# Mutating a minibinder against a Chromobacterium SnoaL-like domain-containing protein

Target sequence: MLAAEVEYLYAHYCEALDEGRIDHWPSFFVDASLYRITTRDNLERDMPLSLVLCKGQAMIRDRALALQKTVMYRNRCQRRMLSGIRVVDGDVDGEGMKTRASFLVYESVGDEPTRLLASGCAHDVVVRQAGALKFKQRLLVIDASVMPDSLVFPI

Starting binder sequence: GSEELREIQAIAQEVVELLRRRLGRDDLHVSVEEIDGVIIVFIYADDEIIFPYSKKELREFYEQLRR

Here is the predicted structure of the unmutated complex.
Amino acid sequence: MLAAEVEYLYAHYCEALDEGRIDHWPSFFVDASLYRITTRDNLERDMPLSLVLCKGQAMIRDRALALQKTVMYRNRCQRRMLSGIRVVDGDVDGEGMKTRASFLVYESVGDEPTRLLASGCAHDVVVRQAGALKFKQRLLVIDASVMPDSLVFPI
Amino acid sequence: GSEELREIQAIAQEVVELLRRRLGRDDLHVSVEEIDGVIIVFIYADDEIIFPYSKKELREFYEQLRR
Repeated sequence: MLAAEVEYLYAHYCEALDEGRIDHWPSFFVDASLYRITTRDNLERDMPLSLVLCKGQAMIRDRALALQKTVMYRNRCQRRMLSGIRVVDGDVDGEGMKTRASFLVYESVGDEPTRLLASGCAHDVVVRQAGALKFKQRLLVIDASVMPDSLVFPI
Repeated sequence: GSEELREIQAIAQEVVELLRRRLGRDDLHVSVEEIDGVIIVFIYADDEIIFPYSKKELREFYEQLRR
């Protein structure tokens, strides 16, 4: 029951982004939410840097709008794969349920071979809002120690 | 907004300079575009967009880099 609801949240999130429905991306988050992308190496520093940081729905919606205005080029397909989605701690009806998952994002552009765009671990907080699960936090920790080549769309 | 665009361009230039130093990436560049009334900041290398940012994201990024 709860496991099926968690699976549903992640599946629909990935599907929306894989299908290019960037305008739907903000709907997966609660109002007071956090979306953050960083690298594993960066998290271990004294002064960590977030490569992407959106505090709350206003910033998430602004990012979605910017991305909708940015994409005007060659056909491309992204595929998000998640594995090992698990509950670490907490409760969806309280402060939030902490989850962890491994992610891979592949990208194919035109006739070029499919390439691995990013890999890492998602450290999320999930809450129930109006009967549906939504993200209160997404912390995407990319495995690469260097800035990725291109990371335009959300993970 | 020409005044707002100028302000964002100034912040973006400081951000890219700080990123070059912090990450050791001399190949980073920045551009600020206004598309359909929306200001978007692009950080790029070798003609490939690495990250787009909204105005609010750019300001937040700037604050992180100054710490």

All structures and binding outcomes described here were computed rather than measured.

## Mutant 1

The binder variant carrying Phe42Tyr, Glu48Leu and Tyr53Phe was predicted to have greatly reduced affinity. Tyr42, on the second strand, kept target Thr70 and reached Met72. On the third strand, however, Leu48 lost the glutamate's packing against target Ser150, and Phe53, lacking a hydroxyl, lost the hydrogen bond to the backbone of target Leu51. The starting design remained the running best.

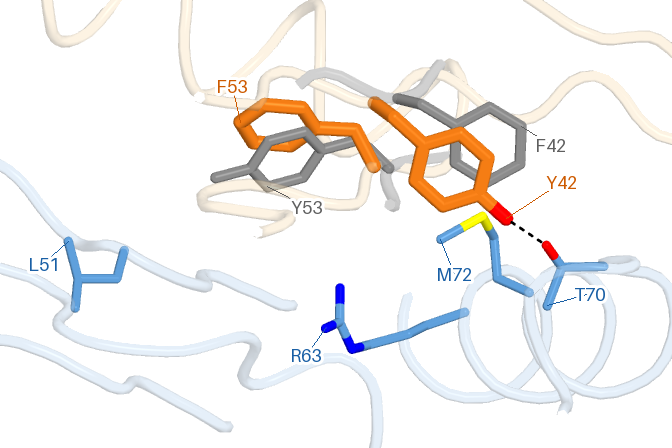
Phe42Tyr and Tyr53Phe are shown with target Leu51, Arg63, Thr70 and Met72, with old side chains gray, new ones orange and target residues blue. Each close-up shows one of several predicted models, with close polar atoms joined by dashes; some don't hold up in repeat predictions, and the text doesn't count them.

## Mutant 2

Arg22Trp, Phe51Glu and Glu57Lys were introduced, and the predicted outcome was a steep decline in binding. The mutant could not be placed reliably on the target. Binder Phe51 had lain against target Leu51, Val52, Met147 and Leu151, a nonpolar patch probably unsuited to a carboxylate. Binder Glu57, on the second helix, had formed a salt bridge with target Arg63, which lysine would be expected to repel.

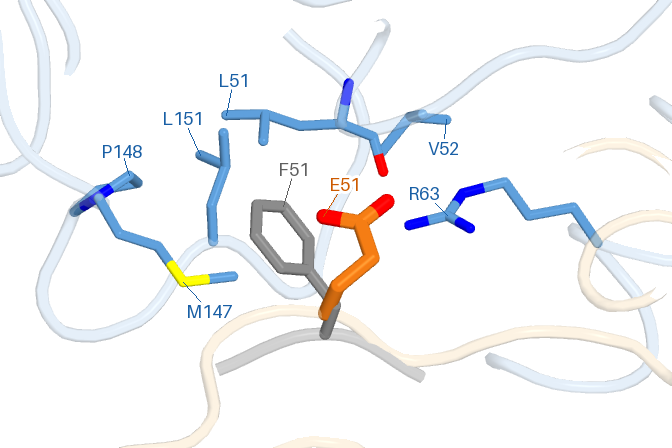
Phe51Glu is overlaid on the earlier pose, with target Leu51, Val52, Met147 and Leu151.

## Mutant 3

With Ile49Leu and Phe51Leu, binding was predicted to be better. Both lay on the third strand. Binder Leu49 preserved a backbone hydrogen bond to target Ser150 and packing against Val152. Binder Leu51 kept target Met147 and Leu151 but gave up target Leu51 and Val52, while binder Phe42 gained target Met72. The leucines may have let the strand settle better, although the contacts offered no clear explanation. This mutant became the running best.

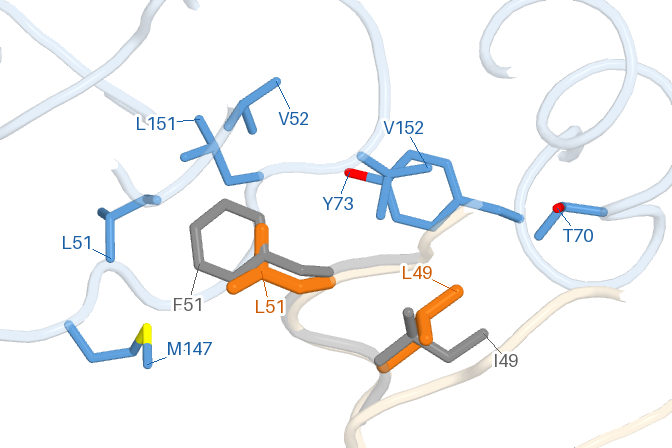
Ile49Leu and Phe51Leu are shown with target Met147, Leu151 and Val152.

## Mutant 4

Together, Ile35Leu, Leu51Ser, Lys56Ile and Glu57Gln were predicted to be strongly affinity-reducing. Binder Ser51 hydrogen-bonded to target Arg63 but no longer covered Met147, and binder Leu35 only grazed target Lys69. On the second helix, the uncharged Ile56 and Gln57 forfeited salt bridges to target Asp62 and Arg63, respectively. The new hydrogen bond apparently could not offset these losses, and the running best stood.

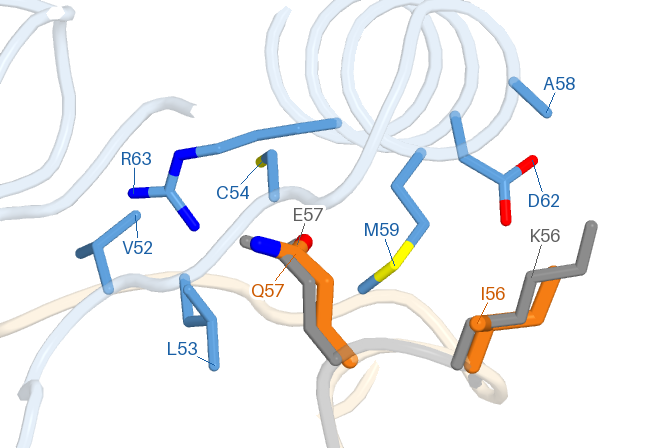
Glu57Gln and Lys56Ile are shown with target Cys54, Met59, Asp62 and Arg63.

## Mutant 5

The binder next received Leu49Tyr, Ile50Trp and Phe61Trp, and modelled binding declined sharply. Tyr49 lost the hydrogen bond to target Ser150 and the packing on Val152. Trp50 lost the backbone-to-backbone hydrogen bond with target Leu151, although Trp61 gained a bond to the backbone of target Ser50. The large rings probably pushed the third strand away from its partner, and none was retained.

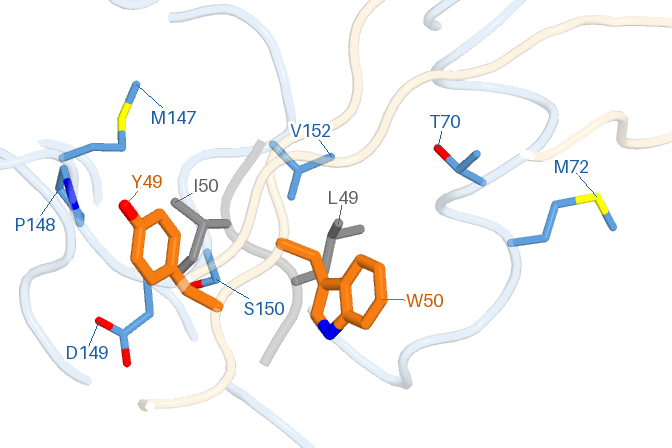
Leu49Tyr and Ile50Trp are shown with target Met147, Asp149, Ser150 and Val152.

## Mutant 6

When Arg22Phe and Val38Trp were made, binding was expected to be far poorer. Phe22, on the first helix, still touched target Leu49 but lost the arginine's hydrogen bond to the backbone of Met47. Trp38, on the second strand, met the same target residues as valine, Leu65 and Lys69. Its bulk may have disturbed its neighbors, since binder Asp36 lost its packing on target Lys69. Both mutations were dropped.

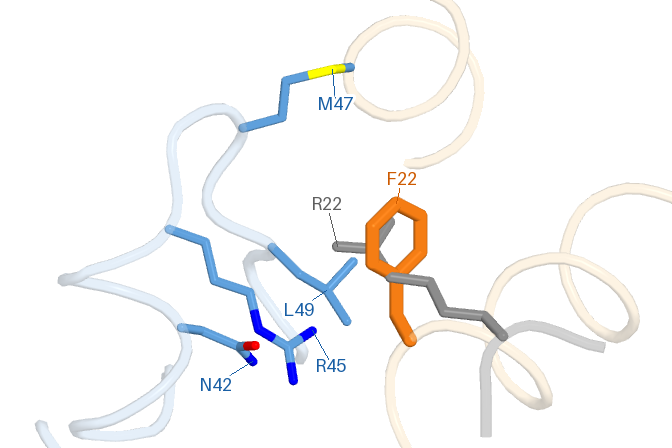
Arg22Phe is shown with target Arg45, Met47 and Leu49.

## Mutant 7

The Leu49His, Glu57Lys and Leu65Lys variant was predicted to lose much of its affinity, and no dependable complex emerged. Binder Leu49 and Leu65 had packed against target Val152 and Leu49, respectively, nonpolar partners that probably suited histidine and lysine poorly. The charge facing target Arg63 was also reversed again. The running best was unchanged.

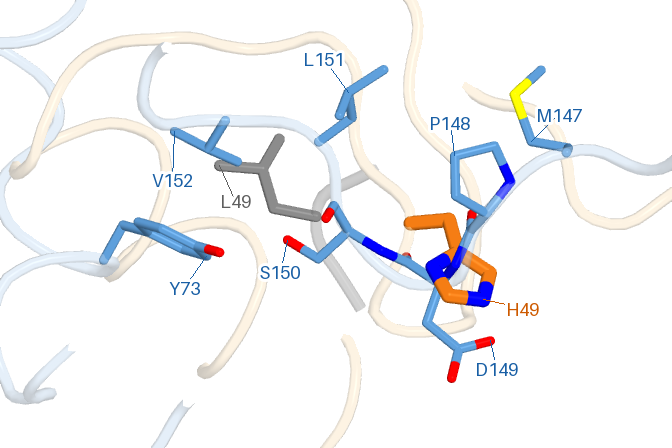
Leu49His is overlaid on the earlier pose, with target Ser150, Leu151 and Val152.

## Mutant 8

Arg22His, Lys56Asn, Glu60Ala and Arg67Gln were combined, and the predicted result was a decline in binding. His22 and the C-terminal Gln67 both largely withdrew from target Met47. On the second helix, Asn56 replaced the salt bridge to target Asp62 with a hydrogen bond, and Ala60 lost the salt bridge to target Lys55. Shorter, neutral side chains seemed to hold these partners less well, and none was kept.

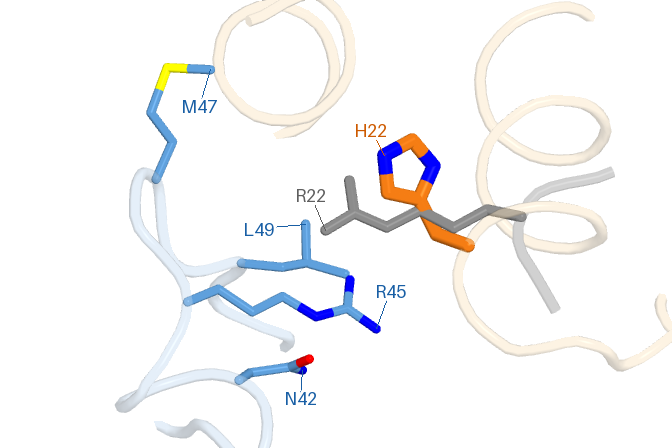
Arg22His is shown with target Arg45, Met47 and Leu49.

## Mutant 9

With Glu48Lys, Pro52Leu and Tyr53Leu in the third strand, binding was predicted to be better. Glu48 had made no persistent contact in the running best, whereas Lys48 formed a salt bridge with target Asp149. Binder Leu52 kept the proline's backbone hydrogen bond to target Arg63 and its packing on Leu67 and Val152, and added Thr70. These gains plausibly outweighed the loss of Tyr53's hydrogen bond to target Leu51. All three mutations entered the running best.

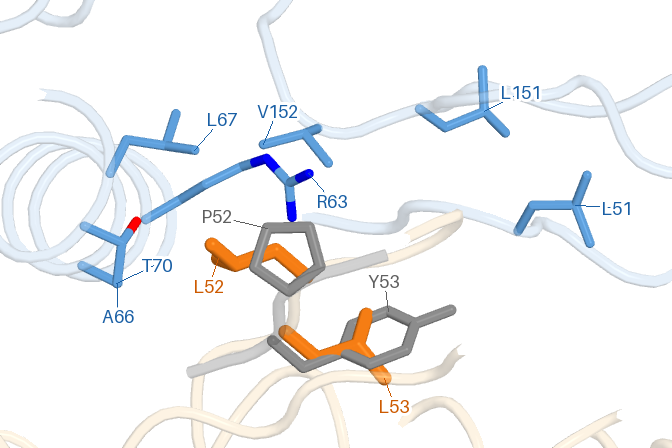
Pro52Leu and Tyr53Leu are shown with target Leu51, Arg63, Leu67, Thr70 and Val152.

## Mutant 10

The pair Leu49His and Glu57Leu was computed to be strongly affinity-reducing, and left the binder without a credible pose. Leucine could not replace Glu57's salt bridge to target Arg63. Removing that charge may have been damaging even without reversing it, but histidine had also displaced the leucine against target Val152, so the effects were inseparable. Neither was carried forward.

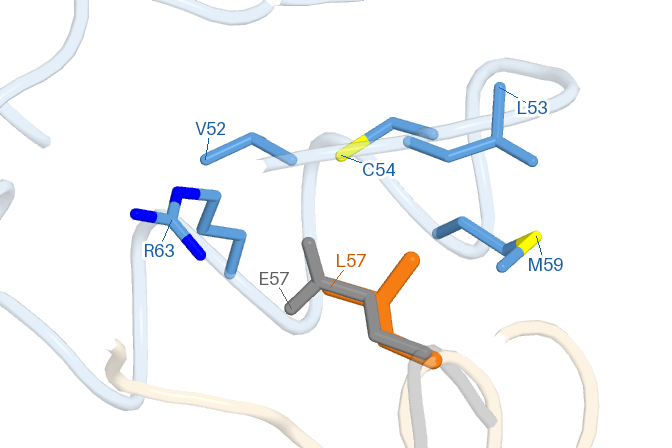
Glu57Leu is shown with target Cys54, Met59 and Arg63.

## Mutant 11

Ile40Leu, Ile50Met, Leu53Pro and Glu60Asp were introduced, and predicted binding fell steeply. Binder Leu40 added target Lys69, and Met50 kept its backbone bond to target Leu151 while losing Asp149. Asp60 retained the salt bridge to target Lys55 but lost its packing. Pro53 may have distorted the third strand, because neighboring binder Leu52 lost its backbone hydrogen bond to target Arg63. The running best stood.

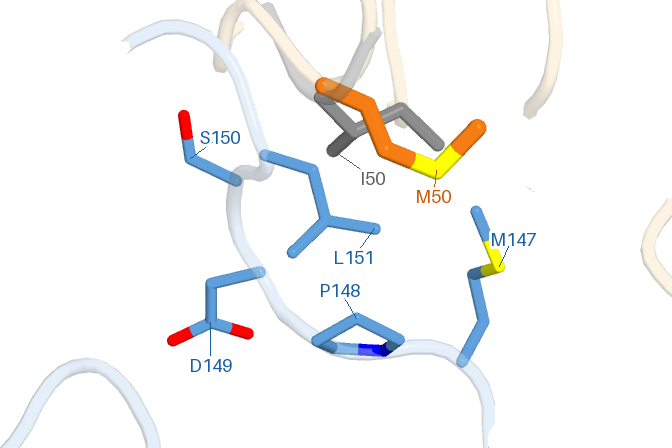
Ile50Met is shown with target Met147, Asp149 and Leu151.

## Mutant 12

When Arg22His, Ser31Arg and Lys56Asn were made, binding was expected to be poorer. Binder position 31, on the first strand, had no lasting target contact with either residue. His22 hydrogen-bonded to target Arg45 but lost the bond to Met47, and Asn56 lost the salt bridge to target Asp62. These two mutations had also accompanied the decline in mutant 8, suggesting that at least one was unfavorable. The mutant was set aside.

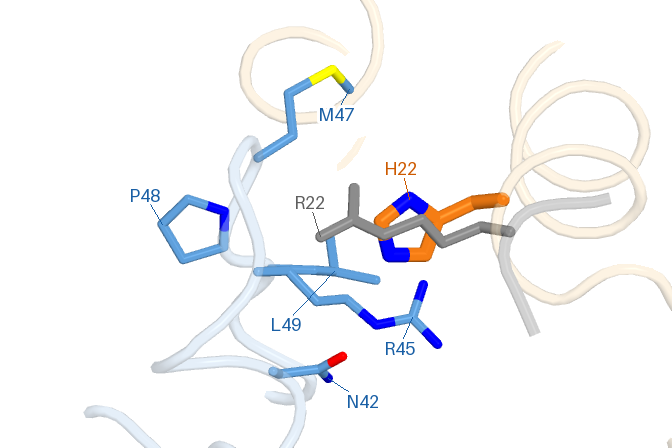
Arg22His is shown with target Arg45, Met47 and Leu49.

## Mutant 13

The variant with Arg25Glu, Ile50Met, Lys56Pro and Gln64Asp had a much lower predicted affinity. Binder position 25, in a loop, had hardly met the target. This time Met50 lost the backbone bond to target Leu151, while the shorter Asp64 lost the glutamine's hydrogen bond to the backbone of target Ser50. Pro56 removed the salt bridge to target Asp62 and may have strained the second helix. None was retained.

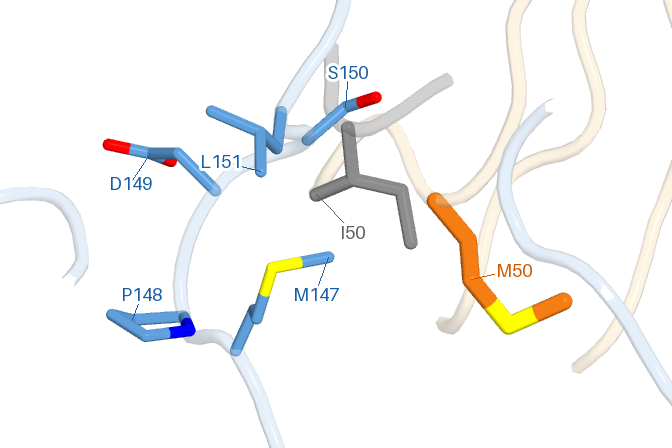
Ile50Met is shown with target Met147, Asp149, Ser150 and Leu151.

## Mutant 14

The binder received Arg22His, Arg25Asp, Leu53Glu and Glu60Met, and the modelled outcome was a severe decline in binding. No trustworthy pose was found. The mutations removed the arginine that bonded to target Met47 and the glutamate that paired with target Lys55, and put acids at two positions of marginal contact. The cause could not be singled out, and the running best remained.

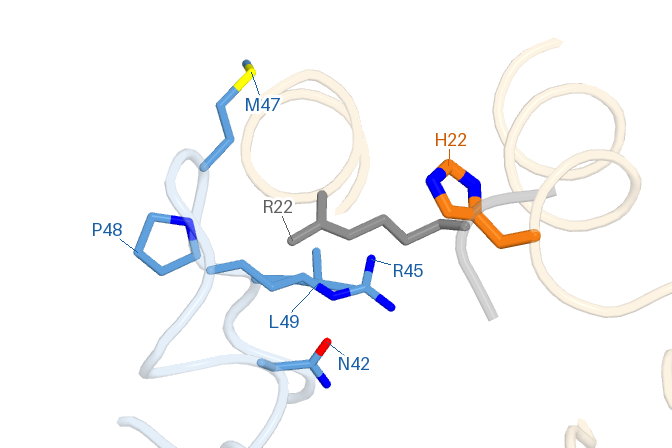
Arg22His is overlaid on the earlier pose, with target Arg45, Met47 and Leu49.

## Mutant 15

With Lys48Arg, Leu49Met, Ser54Phe and Glu57Lys, binding was predicted to be far poorer, and the binder's placement became unreliable. The first two mutations were chemically conservative, whereas Phe54 put a large ring where a loop serine had touched target Asp62. As in mutants 2 and 7, Lys57 replaced the partner of target Arg63, making charge reversal a likely contributor. The mutant was discarded.

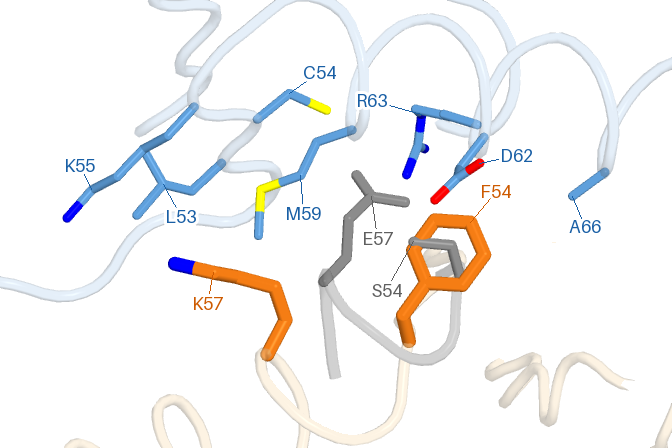
Glu57Lys and Ser54Phe are overlaid on the earlier pose, with target Met59, Asp62 and Arg63.

## Mutant 16

Ala10Arg and Arg22Tyr, both on the first helix, were together predicted to be affinity-neutral. Position 10 stayed clear of the interface. Tyr22 preserved the hydrogen bonds to target Arg45 and Met47, added bonds to target Asn42 and Leu49, and removed a positive charge near Arg45. The contacts did not explain why this richer network brought no gain. The running best kept Ala10 and Arg22.

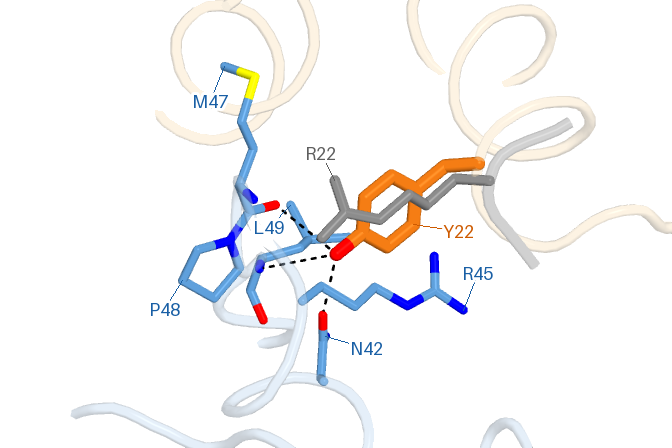
Arg22Tyr is shown with target Asn42, Arg45, Met47 and Leu49.

## Mutant 17

Ile35Asp, Leu52Asn and Leu65Gln were introduced, and the predicted outcome was a large decline in binding. Binder Asp35 still touched target Lys69. Asn52 kept the backbone bond to target Arg63 and hydrogen-bonded to Thr70, but lost the packing on target Leu67 and Val152. Binder Gln65 scarcely reached target Leu49. Polar groups seemed poor substitutes on these nonpolar surfaces, and none was kept.

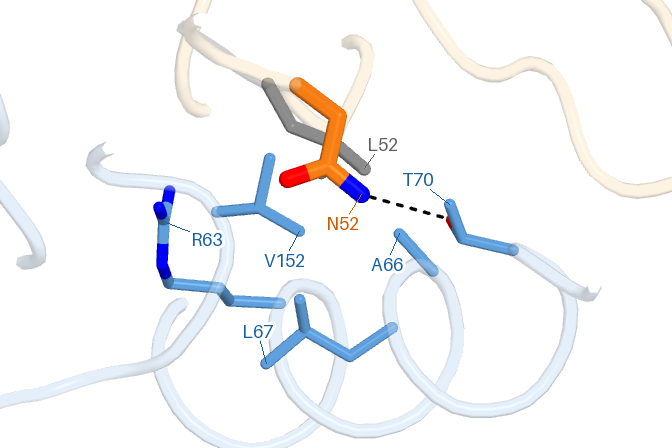
Leu52Asn is shown with target Arg63, Leu67, Thr70 and Val152.

## Mutant 18

When Val38Met, Leu53Tyr, Ser54Thr and Phe61Leu were made, binding was expected to be better. The long, flexible Met38 extended along a target helix, adding Asp62 and Ala66 to Leu65 and Lys69. Tyr53 restored the hydrogen bond to the backbone of target Leu51. Thr54 stayed against target Asp62, and Leu61 kept target Leu49 but released target Leu51. The gains apparently outweighed the loss of binder Lys56's salt bridge to target Asp62. This mutant became the running best.

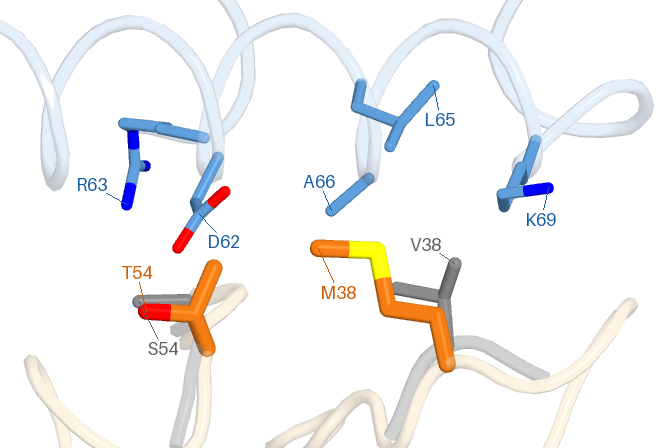
Val38Met and Ser54Thr are shown with target Asp62, Leu65, Ala66 and Lys69.

## What the predictions favored

Mutant 18 was the best design overall, with a confidently modelled interface and far better predicted binding than the start. It carried Val38Met, Glu48Lys, Ile49Leu, Phe51Leu, Pro52Leu, Ser54Thr and Phe61Leu.

Final binder sequence: GSEELREIQAIAQEVVELLRRRLGRDDLHVSVEEIDGMIIVFIYADDKLILLYTKKELRELYEQLRR

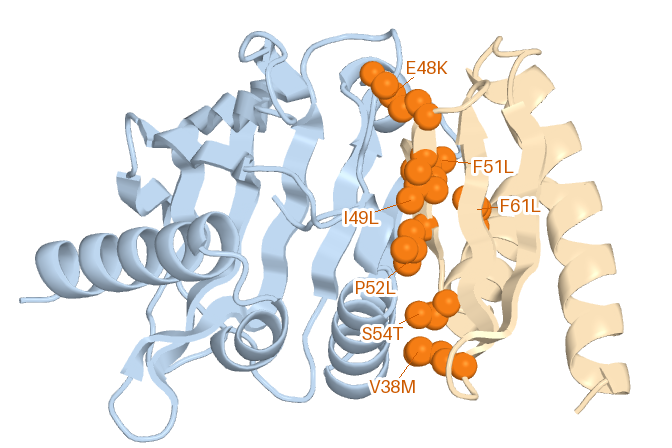
The final complex is shown with the target pale blue, the binder pale orange and side chains differing from the start as orange spheres.

Because mutations came in groups, individual preferences remained inferences. The predictions favored an aliphatic third strand, with binder Ile50 paired through its backbone to target Leu151 and leucines at 49, 51 and 52 covering target Met147, Leu151, Val152 and Leu67. Further nonpolar packing came from binder Met38 along the target helix and from binder Leu61 and Leu65 against target Leu49.

Around this core, the predictions favored complementary charges: binder Glu57 against target Arg63, Glu60 against target Lys55, and Lys48 against target Asp149. They also favored side chains able to hydrogen-bond to the target's backbone, namely arginine or tyrosine at binder position 22, glutamine at 64 and, less strictly, tyrosine at 53.

The changes to avoid, judging from the mutants with poorer predicted binding, were any replacement of binder Glu57, polar residues at 49, 51, 52 or 65, bulky rings at 38, 49 or 50, and proline at 53 or 56.